# Substitutions in a minibinder against an actinomycete PIN domain

The target is a PIN domain-containing protein from an unclassified member of the Actinomycetota, and the sequence used may be just one of its domains. The site is a mostly helical surface with adjoining loops, where hydrophobic side chains lie among charged and polar ones.

Target sequence: MIFIDTNIFLRYFEREDELVYRKTERLFTEIVNGNVTGISTSLVIAEVIWVLKKFYSWDKEEICNNIELILKTPNIRFKERSILIEAINLYREKNINFIDAYNYFFMRANGIDEIYSFDRDFDELPDIKRLEP

Starting 79-residue minibinder: QRTKKERQQNQLRFLQILASYLIRQSGSLEALLSDDDDDFDEDDYDDEDDDDFWKPGNPKGNKVLAKTVVRQLRRLAAQ

Structure prediction before any mutation:
Amino acid sequence: MIFIDTNIFLRYFEREDELVYRKTERLFTEIVNGNVTGISTSLVIAEVIWVLKKFYSWDKEEICNNIELILKTPNIRFKERSILIEAINLYREKNINFIDAYNYFFMRANGIDEIYSFDRDFDELPDIKRLEP
Amino acid sequence: QRTKKERQQNQLRFLQILASYLIRQSGSLEALLSDDDDDFDEDDYDDEDDDDFWKPGNPKGNKVLAKTVVRQLRRLAAQ
Repeated sequence: MIFIDTNIFLRYFEREDELVYRKTERLFTEIVNGNVTGISTSLVIAEVIWVLKKFYSWDKEEICNNIELILKTPNIRFKERSILIEAINLYREKNINFIDAYNYFFMRANGIDEIYSFDRDFDELPDIKRLEP
Repeated sequence: QRTKKERQQNQLRFLQILASYLIRQSGSLEALLSDDDDDFDEDDYDDEDDDDFWKPGNPKGNKVLAKTVVRQLRRLAAQ
């Protein structure tokens, strides 16, 4: 089992160097074929989304389509895959950043229904209550 | 402009890799989608262990993936 770092996803998505892209394409093909088992984290996914949006100026729909495929790729393990999929769906549909969407579904998965936050965006989300100190 | 076409080509290539996997598993994408359970929605993927969901050959995982692949292929074709 091999950890897949942020730059592997980025070099696959942003085909800036054809030789590097082909190396990443081969890796994903080996993963899908079962020759390699990969693992990654919610932090890596969040970093990929941030870089695509802020550095490469991808629109939200394009980001969500590609992350959705990664999260559903066979032989890539994500400990929090269900939270990440729900967070991508919320991120696509509402004016909320990905980290807040992830935190919301983390709360739902752990039975946490109150949050200290100054961000009024949480007021639009069901079944939680925003508190200010 | 060049970046947008290259990104669409990369999406298509990734979708082709995933589609090839699904065809090897079931013979066709249509076979995975032809079940008469009316609509396989996204909340049907409630596996009890996330590790089991990603395993090759898992019918629930393959069906969820097949729906996503077909949806995105249709979106690219409509552009």

All structures and binding changes here are computed, and none has been measured. Each variant is compared with its parent, the best design up to that point. The binder faces the target mainly through its first and fourth helices and an acidic stretch between them.

## R7->Q/Y45->F/L65->M

In the starting design, R7 of the first helix lies against target W58 and forms a salt bridge with E62. Y45 in the third helix touches target I85, and L65 in the fourth touches target K72.

The predicted effect on binding is strongly negative. Q7 keeps W58 but loses the salt bridge, F45 has no consistent partner, and M65 shifts to target P74. Any of these could contribute.

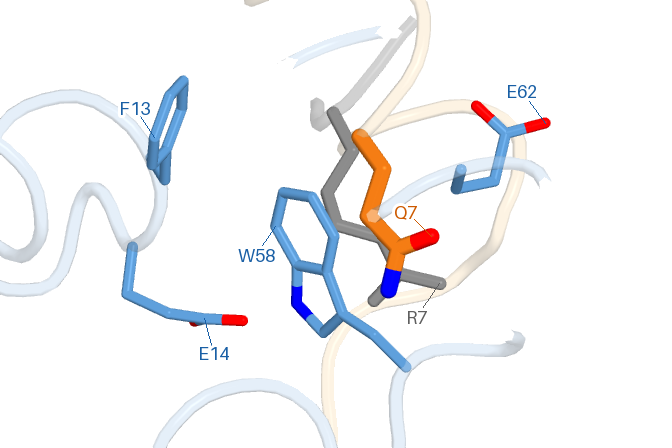
R7->Q with target F13, E14, W58 and E62, showing the old side chain in gray, the new one in orange and target residues in blue. The close-ups each come from a single predicted structure, whose polar contacts are dashed; the discussion ignores those that don't recur across predictions.

## N10->D/Y21->L/Q72->L

In the first helix, N10 hydrogen-bonds to target R15, and Y21 covers target V32 and P74. Q72, in the fourth, rests on target N65 and L69 and hydrogen-bonds to E68 and the N65 backbone.

This combination hurts predicted binding badly. D10 gains a salt bridge with R15, but L21 no longer reaches P74, and L72 cannot make the amide's hydrogen bonds. The losses plausibly outweigh the new charge pair.

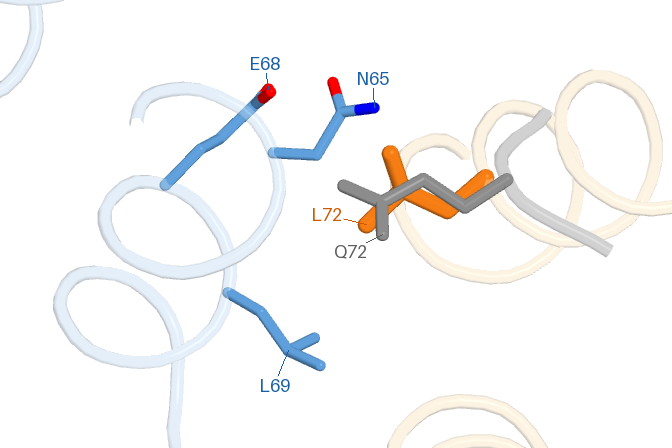
Q72->L with target N65, E68 and L69.

## R7->M/E42->D/L65->A

R7 contacts target W58 and E62, and L65 meets target K72. E42, in the third helix, sits near the like charge of target E68.

These substitutions are likely detrimental to binding, by the prediction. D42 finds a salt bridge with target K72, M7 keeps its neighbors without pairing charges, and A65 touches P74. Binder L18 and Y21 lose target L69 and P74 respectively, so poorer seating of the first helix may be responsible.

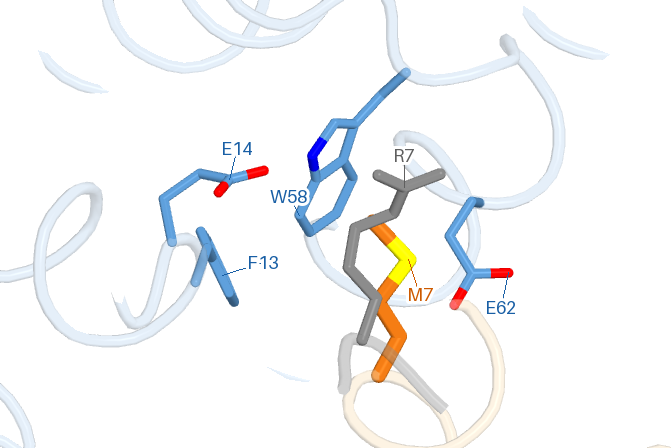
R7->M with target F13, E14, W58 and E62.

## W54->E

W54, in a binder loop, rests against target R81.

According to the prediction, this variant binds about as well as the parent, which stays. E54 forms a salt bridge with R81 and a backbone hydrogen bond to target R77, while binder D51 loses its salt bridge with R77. It looks like an even trade.

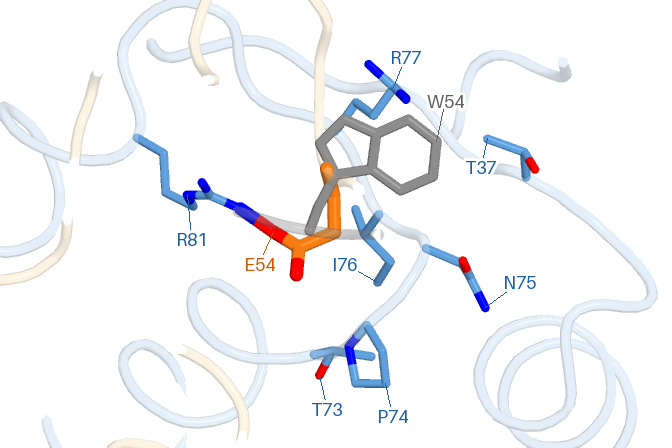
W54->E with target T37, T73, P74, N75, I76, R77 and R81.

## F14->L/L65->M/Q72->R

F14, in the first helix, sits among target Y12, L69 and I70. L65 touches target K72, and Q72 hydrogen-bonds to target N65 and E68.

From what the model says, this set likely diminishes binding severely. The complex is too uncertain to read new contacts from. Leucine may underfill the space that the phenyl ring occupies, but either of the other substitutions could also be responsible.

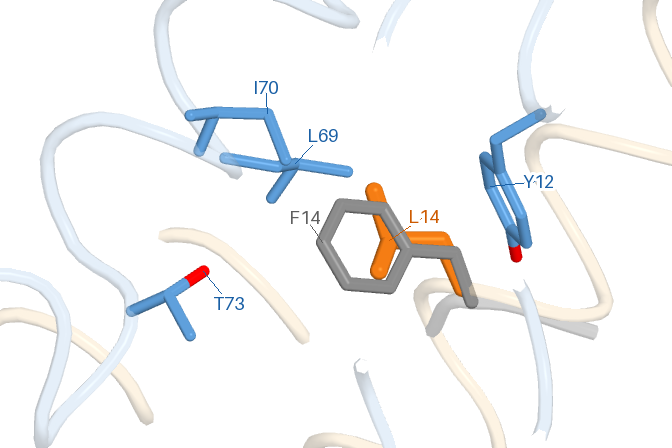
F14->L with target Y12, L69, I70 and T73.

## Q11->L

Q11, in the first helix, only grazes target N65 and N66.

Relative to the parent, Q11->L seems to favor complex formation in the model, and it is carried forward. L11 brushes the same residues and also target L69, which binder F14, L15 and L18 already contact. Leucine may extend this hydrophobic cluster and be easier to bury than an amide, though such light contacts explain the gain only partly.

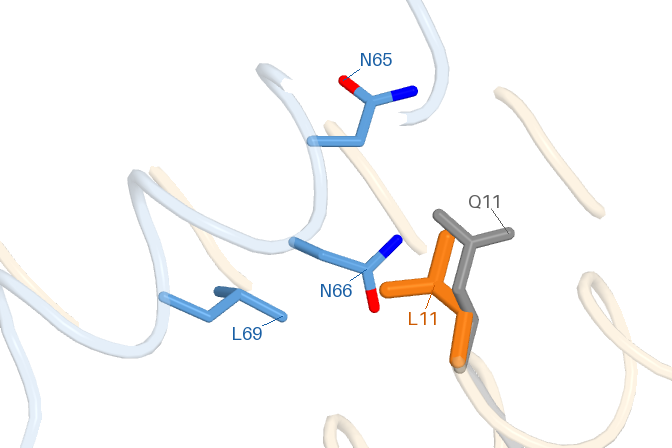
Q11->L with target N65, N66 and L69.

## Y21->D/P56->L/R71->F

In the new parent, Y21 covers target V32 and P74, and loop residue P56 touches P74 and N75. R71, in the fourth helix, pairs with target E68 but is also near the positive K72 and R92.

The computed effect on binding is negative. D21 retains only V32, L56 retains only P74, and F71 has no lasting contact. Binder R24 also loses its hydrogen bond to target N33. A carboxylate beside valine is a poor match, but its share of the loss is unknown.

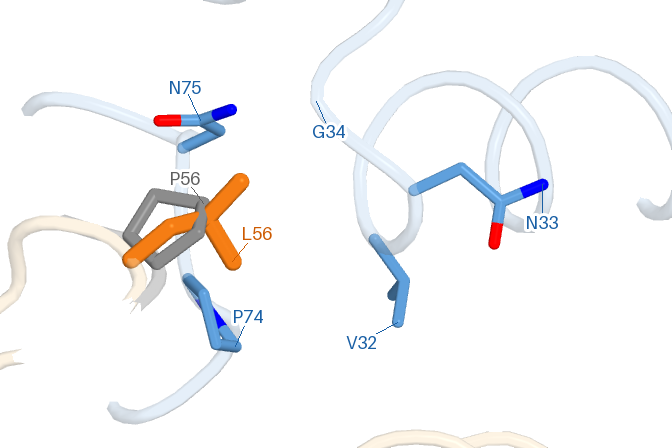
P56->L with target V32, N33, G34, P74 and N75.

## R13->W/L18->Y/F40->N

In the first helix, R13 lies near the like charge of target R15, and L18 rests on target L69. Loop residue F40 has no regular partner.

Together these hurt predicted binding. Y18 keeps L69, adds target V32 and hydrogen-bonds to T73, while W13 skims target E25 and N40 stays free. Binder N10 trades its hydrogen bond to R15 for others. The bulkier rings may shift the helix, so extra contacts need not mean a better fit.

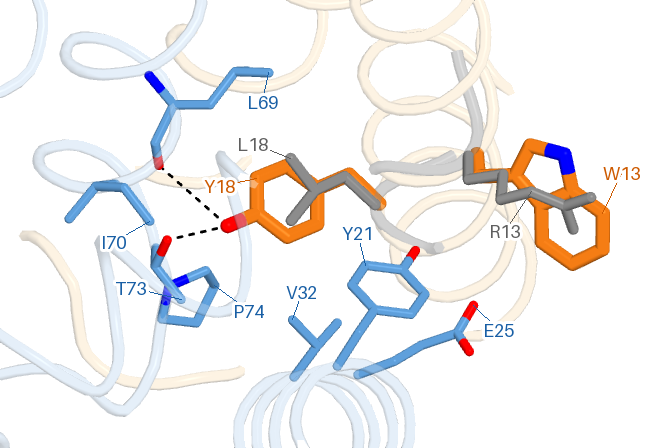
L18->Y and R13->W with target Y21, E25, V32, L69, I70, T73 and P74.

## R13->H/F40->V/D51->G

R13 is close to target R15, F40 makes no consistent contact, and loop residue D51 forms a salt bridge with target R77.

This set is likely neutral for predicted binding and is not kept. H13 hydrogen-bonds to target E25, V40 remains unengaged, and G51 gives up the salt bridge. Either that bridge matters little or other changes offset its loss.

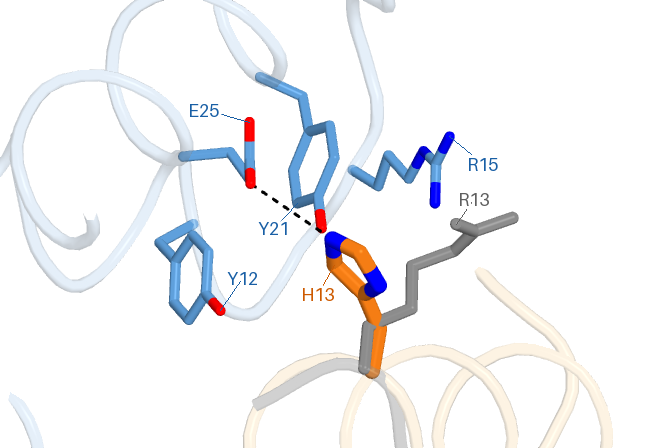
R13->H with target Y12, R15, Y21 and E25.

## R7->L

R7 lies against target W58 and pairs with E62.

According to the prediction, R7->L binds essentially like the parent, so arginine stays. L7 keeps W58 without the salt bridge, and binder L11 settles against target N65. The charge appears dispensable here, which suggests that its loss alone may not explain the earlier glutamine and methionine variants.

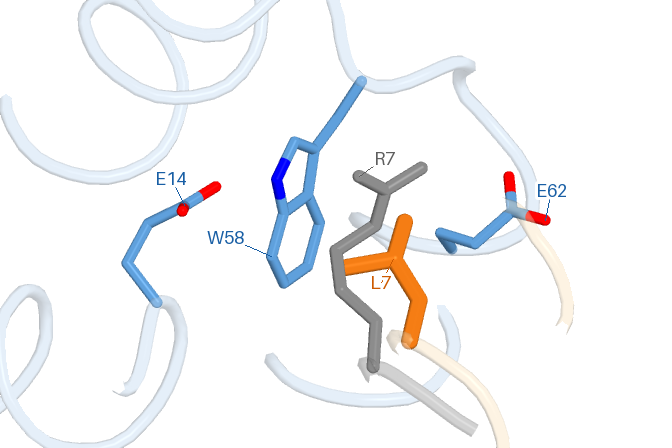
R7->L with target E14, W58 and E62.

## D49->Y

D49, in the binder's acidic loop, has no stable contact with the target.

From what the model says, D49->Y likely has no real effect on binding, and the parent stays. Y49 finds no partner either, probably leaving its ring in solvent.

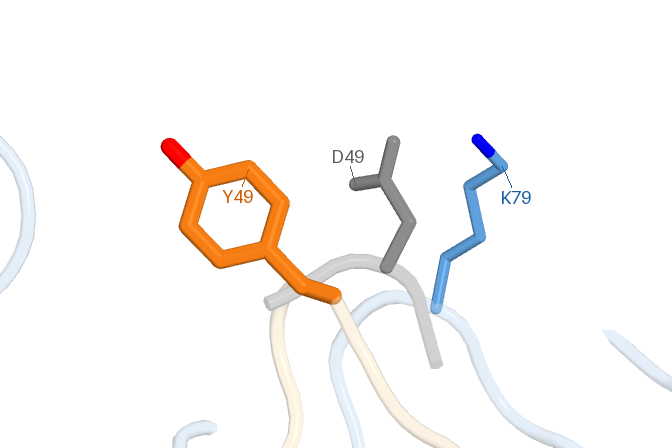
D49->Y with target K79.

## L11->H/L18->W/L65->M

L11 brushes target N65, N66 and L69, L18 rests on L69, and binder L65 meets target K72.

Relative to the parent, this set seems to strongly disfavor complex formation in the model. H11 contacts N65 and N66 but not L69, W18 spreads over target L69, K72 and T73, and M65 moves to P74. Binder Y21 loses P74, and binder T68 loses its hydrogen bond to K72. The large indole may crowd its neighbors, although this variant also replaces the helpful L11.

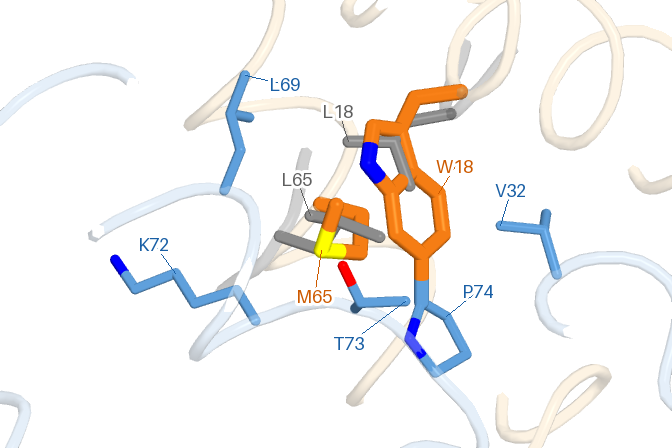
L18->W and L65->M with target V32, L69, K72, T73 and P74.

## D43->L

D43, in the third helix, makes only glancing contact with target I85.

The predicted effect on binding is neutral, and the parent is unchanged. L43 lies against target I85 and E86, but this patch is perhaps too exposed to reward a hydrophobic side chain.

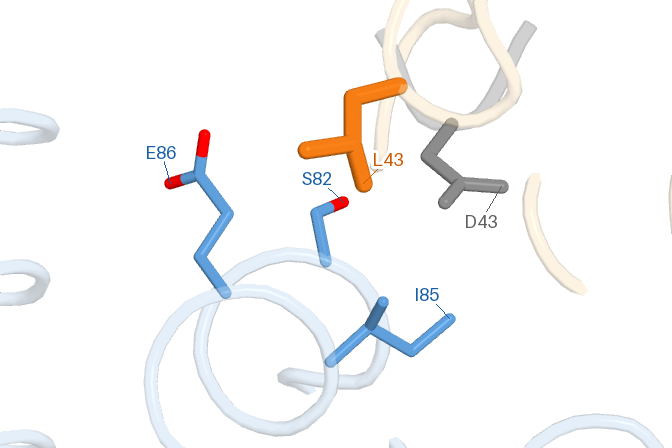
D43->L with target S82, I85 and E86.

## Y21->T

Binder Y21 spans target V32 and P74.

Threonine here hurts binding in the prediction. T21 keeps V32 but loses P74, and binder I17 also comes off V32. With no other substitution involved, the likely reason is that a short side chain cannot cover the nonpolar surface that the ring does.

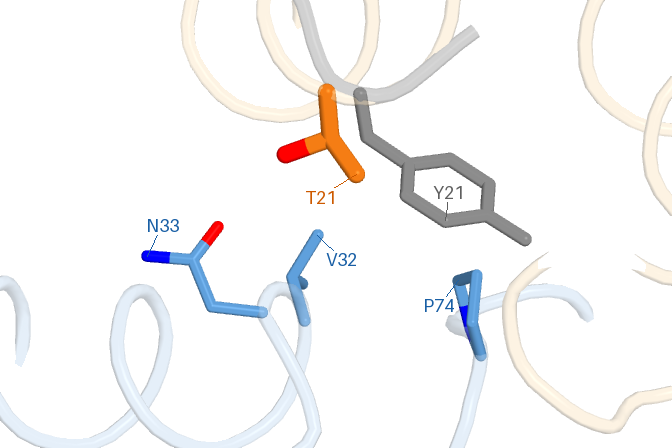
Y21->T with target V32, N33 and P74.

## D43->E/D49->R/K55->R

D43 grazes target I85, while loop residues D49 and K55 have no regular partners.

These substitutions are likely neutral for modelled binding and are not retained. E43 and R49 make no lasting contact, and R55 just reaches target P74. Binder D47 gains hydrogen bonds to target S82, while binder I17 loses V32. Even a charge reversal seems tolerated in this part of the loop.

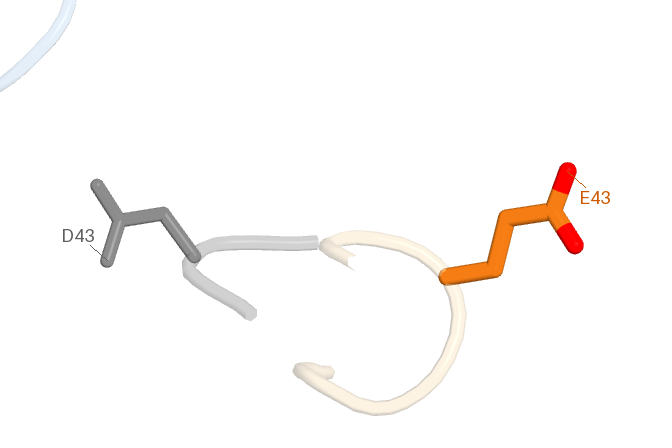
D43->E, with the old binder laid onto the new pose and no target residue close enough to draw.

## R2->L/F53->L/P56->V

R2, at the N-terminus, and loop residue F53 have no consistent target contacts. P56 touches target P74 and N75.

According to the prediction, this variant binds better than the parent, and it takes over. L2 lies against target E14 and R15, with a backbone hydrogen bond to E14. L53 grazes target R81, V56 keeps N75, and binder W54 gains a backbone hydrogen bond with N75. Leucine may anchor the terminus by removing a positive charge near R15, or the loop may sit better. The credit cannot be divided.

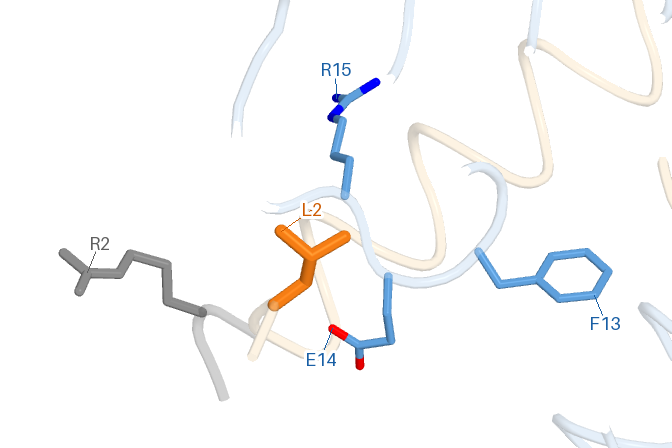
R2->L with target F13, E14 and R15, the old binder laid onto the new pose.

## Y21->Q

In this parent, binder Y21 still bridges target V32 and P74.

From what the model says, Y21->Q likely diminishes binding, so tyrosine stays. Q21 keeps V32 and loses P74, just as leucine, aspartate and threonine do. Length alone apparently cannot replace a broad, flat ring.

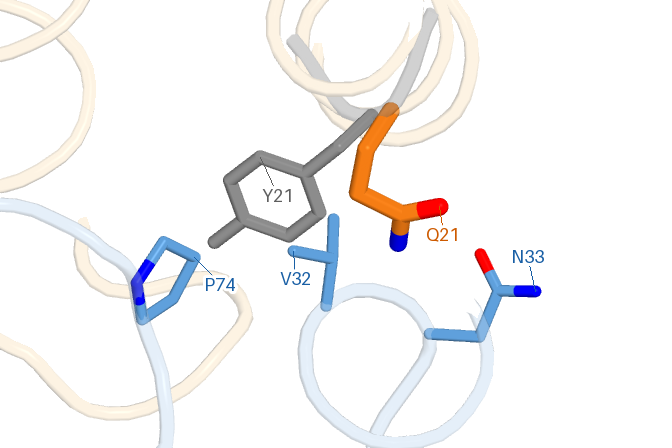
Y21->Q with target V32, N33 and P74.

## The resulting design

The best design carries R2->L/Q11->L/F53->L/P56->V. It is predicted to bind far better than the start, with a confidently modelled interface.

Final sequence: QLTKKERQQNLLRFLQILASYLIRQSGSLEALLSDDDDDFDEDDYDDEDDDDLWKVGNPKGNKVLAKTVVRQLRRLAAQ

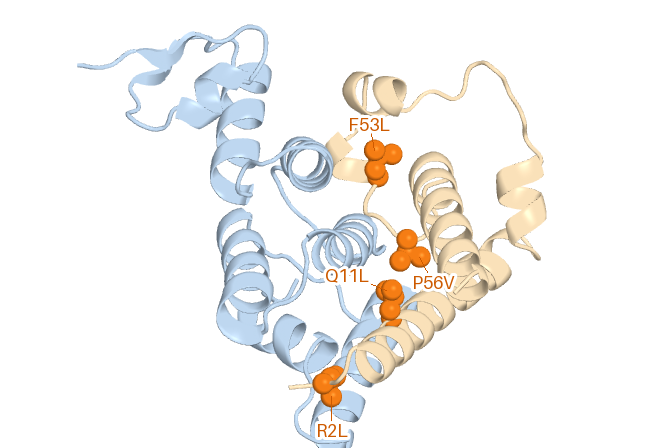
The whole final complex, with the target pale blue, the binder pale orange and side chains that differ from the start as orange spheres.

## What this target wants from a binder

The predictions favor a hydrophobic face on the first helix, with binder F14, L15 and L18 around target L69 and binder I17 on V32. The clearest evidence is for leucine over glutamine at binder position 11, and for tyrosine at 21, where the ring spans target V32 and P74. Avoid smaller side chains at 21. Variants with a larger ring at 18 or leucine at 14 also fare worse, though always alongside other substitutions.

On the fourth helix, the predictions favor keeping L65 and T68 against target K72, and the Q72 amide that hydrogen-bonds to target N65 and E68. Every variant replacing binder L65 or Q72 loses predicted binding, but none tests either alone.

At the edges, binder L2, L53 and V56 are favored as a set. Binder position 7 accepts arginine or leucine against target W58, and position 54 accepts tryptophan or glutamate in the parent tested. Hydrophobic residues at 43 or 49 bring no predicted gain, and a new salt bridge is unlikely to make up for a poorer fit around target L69, V32 and P74.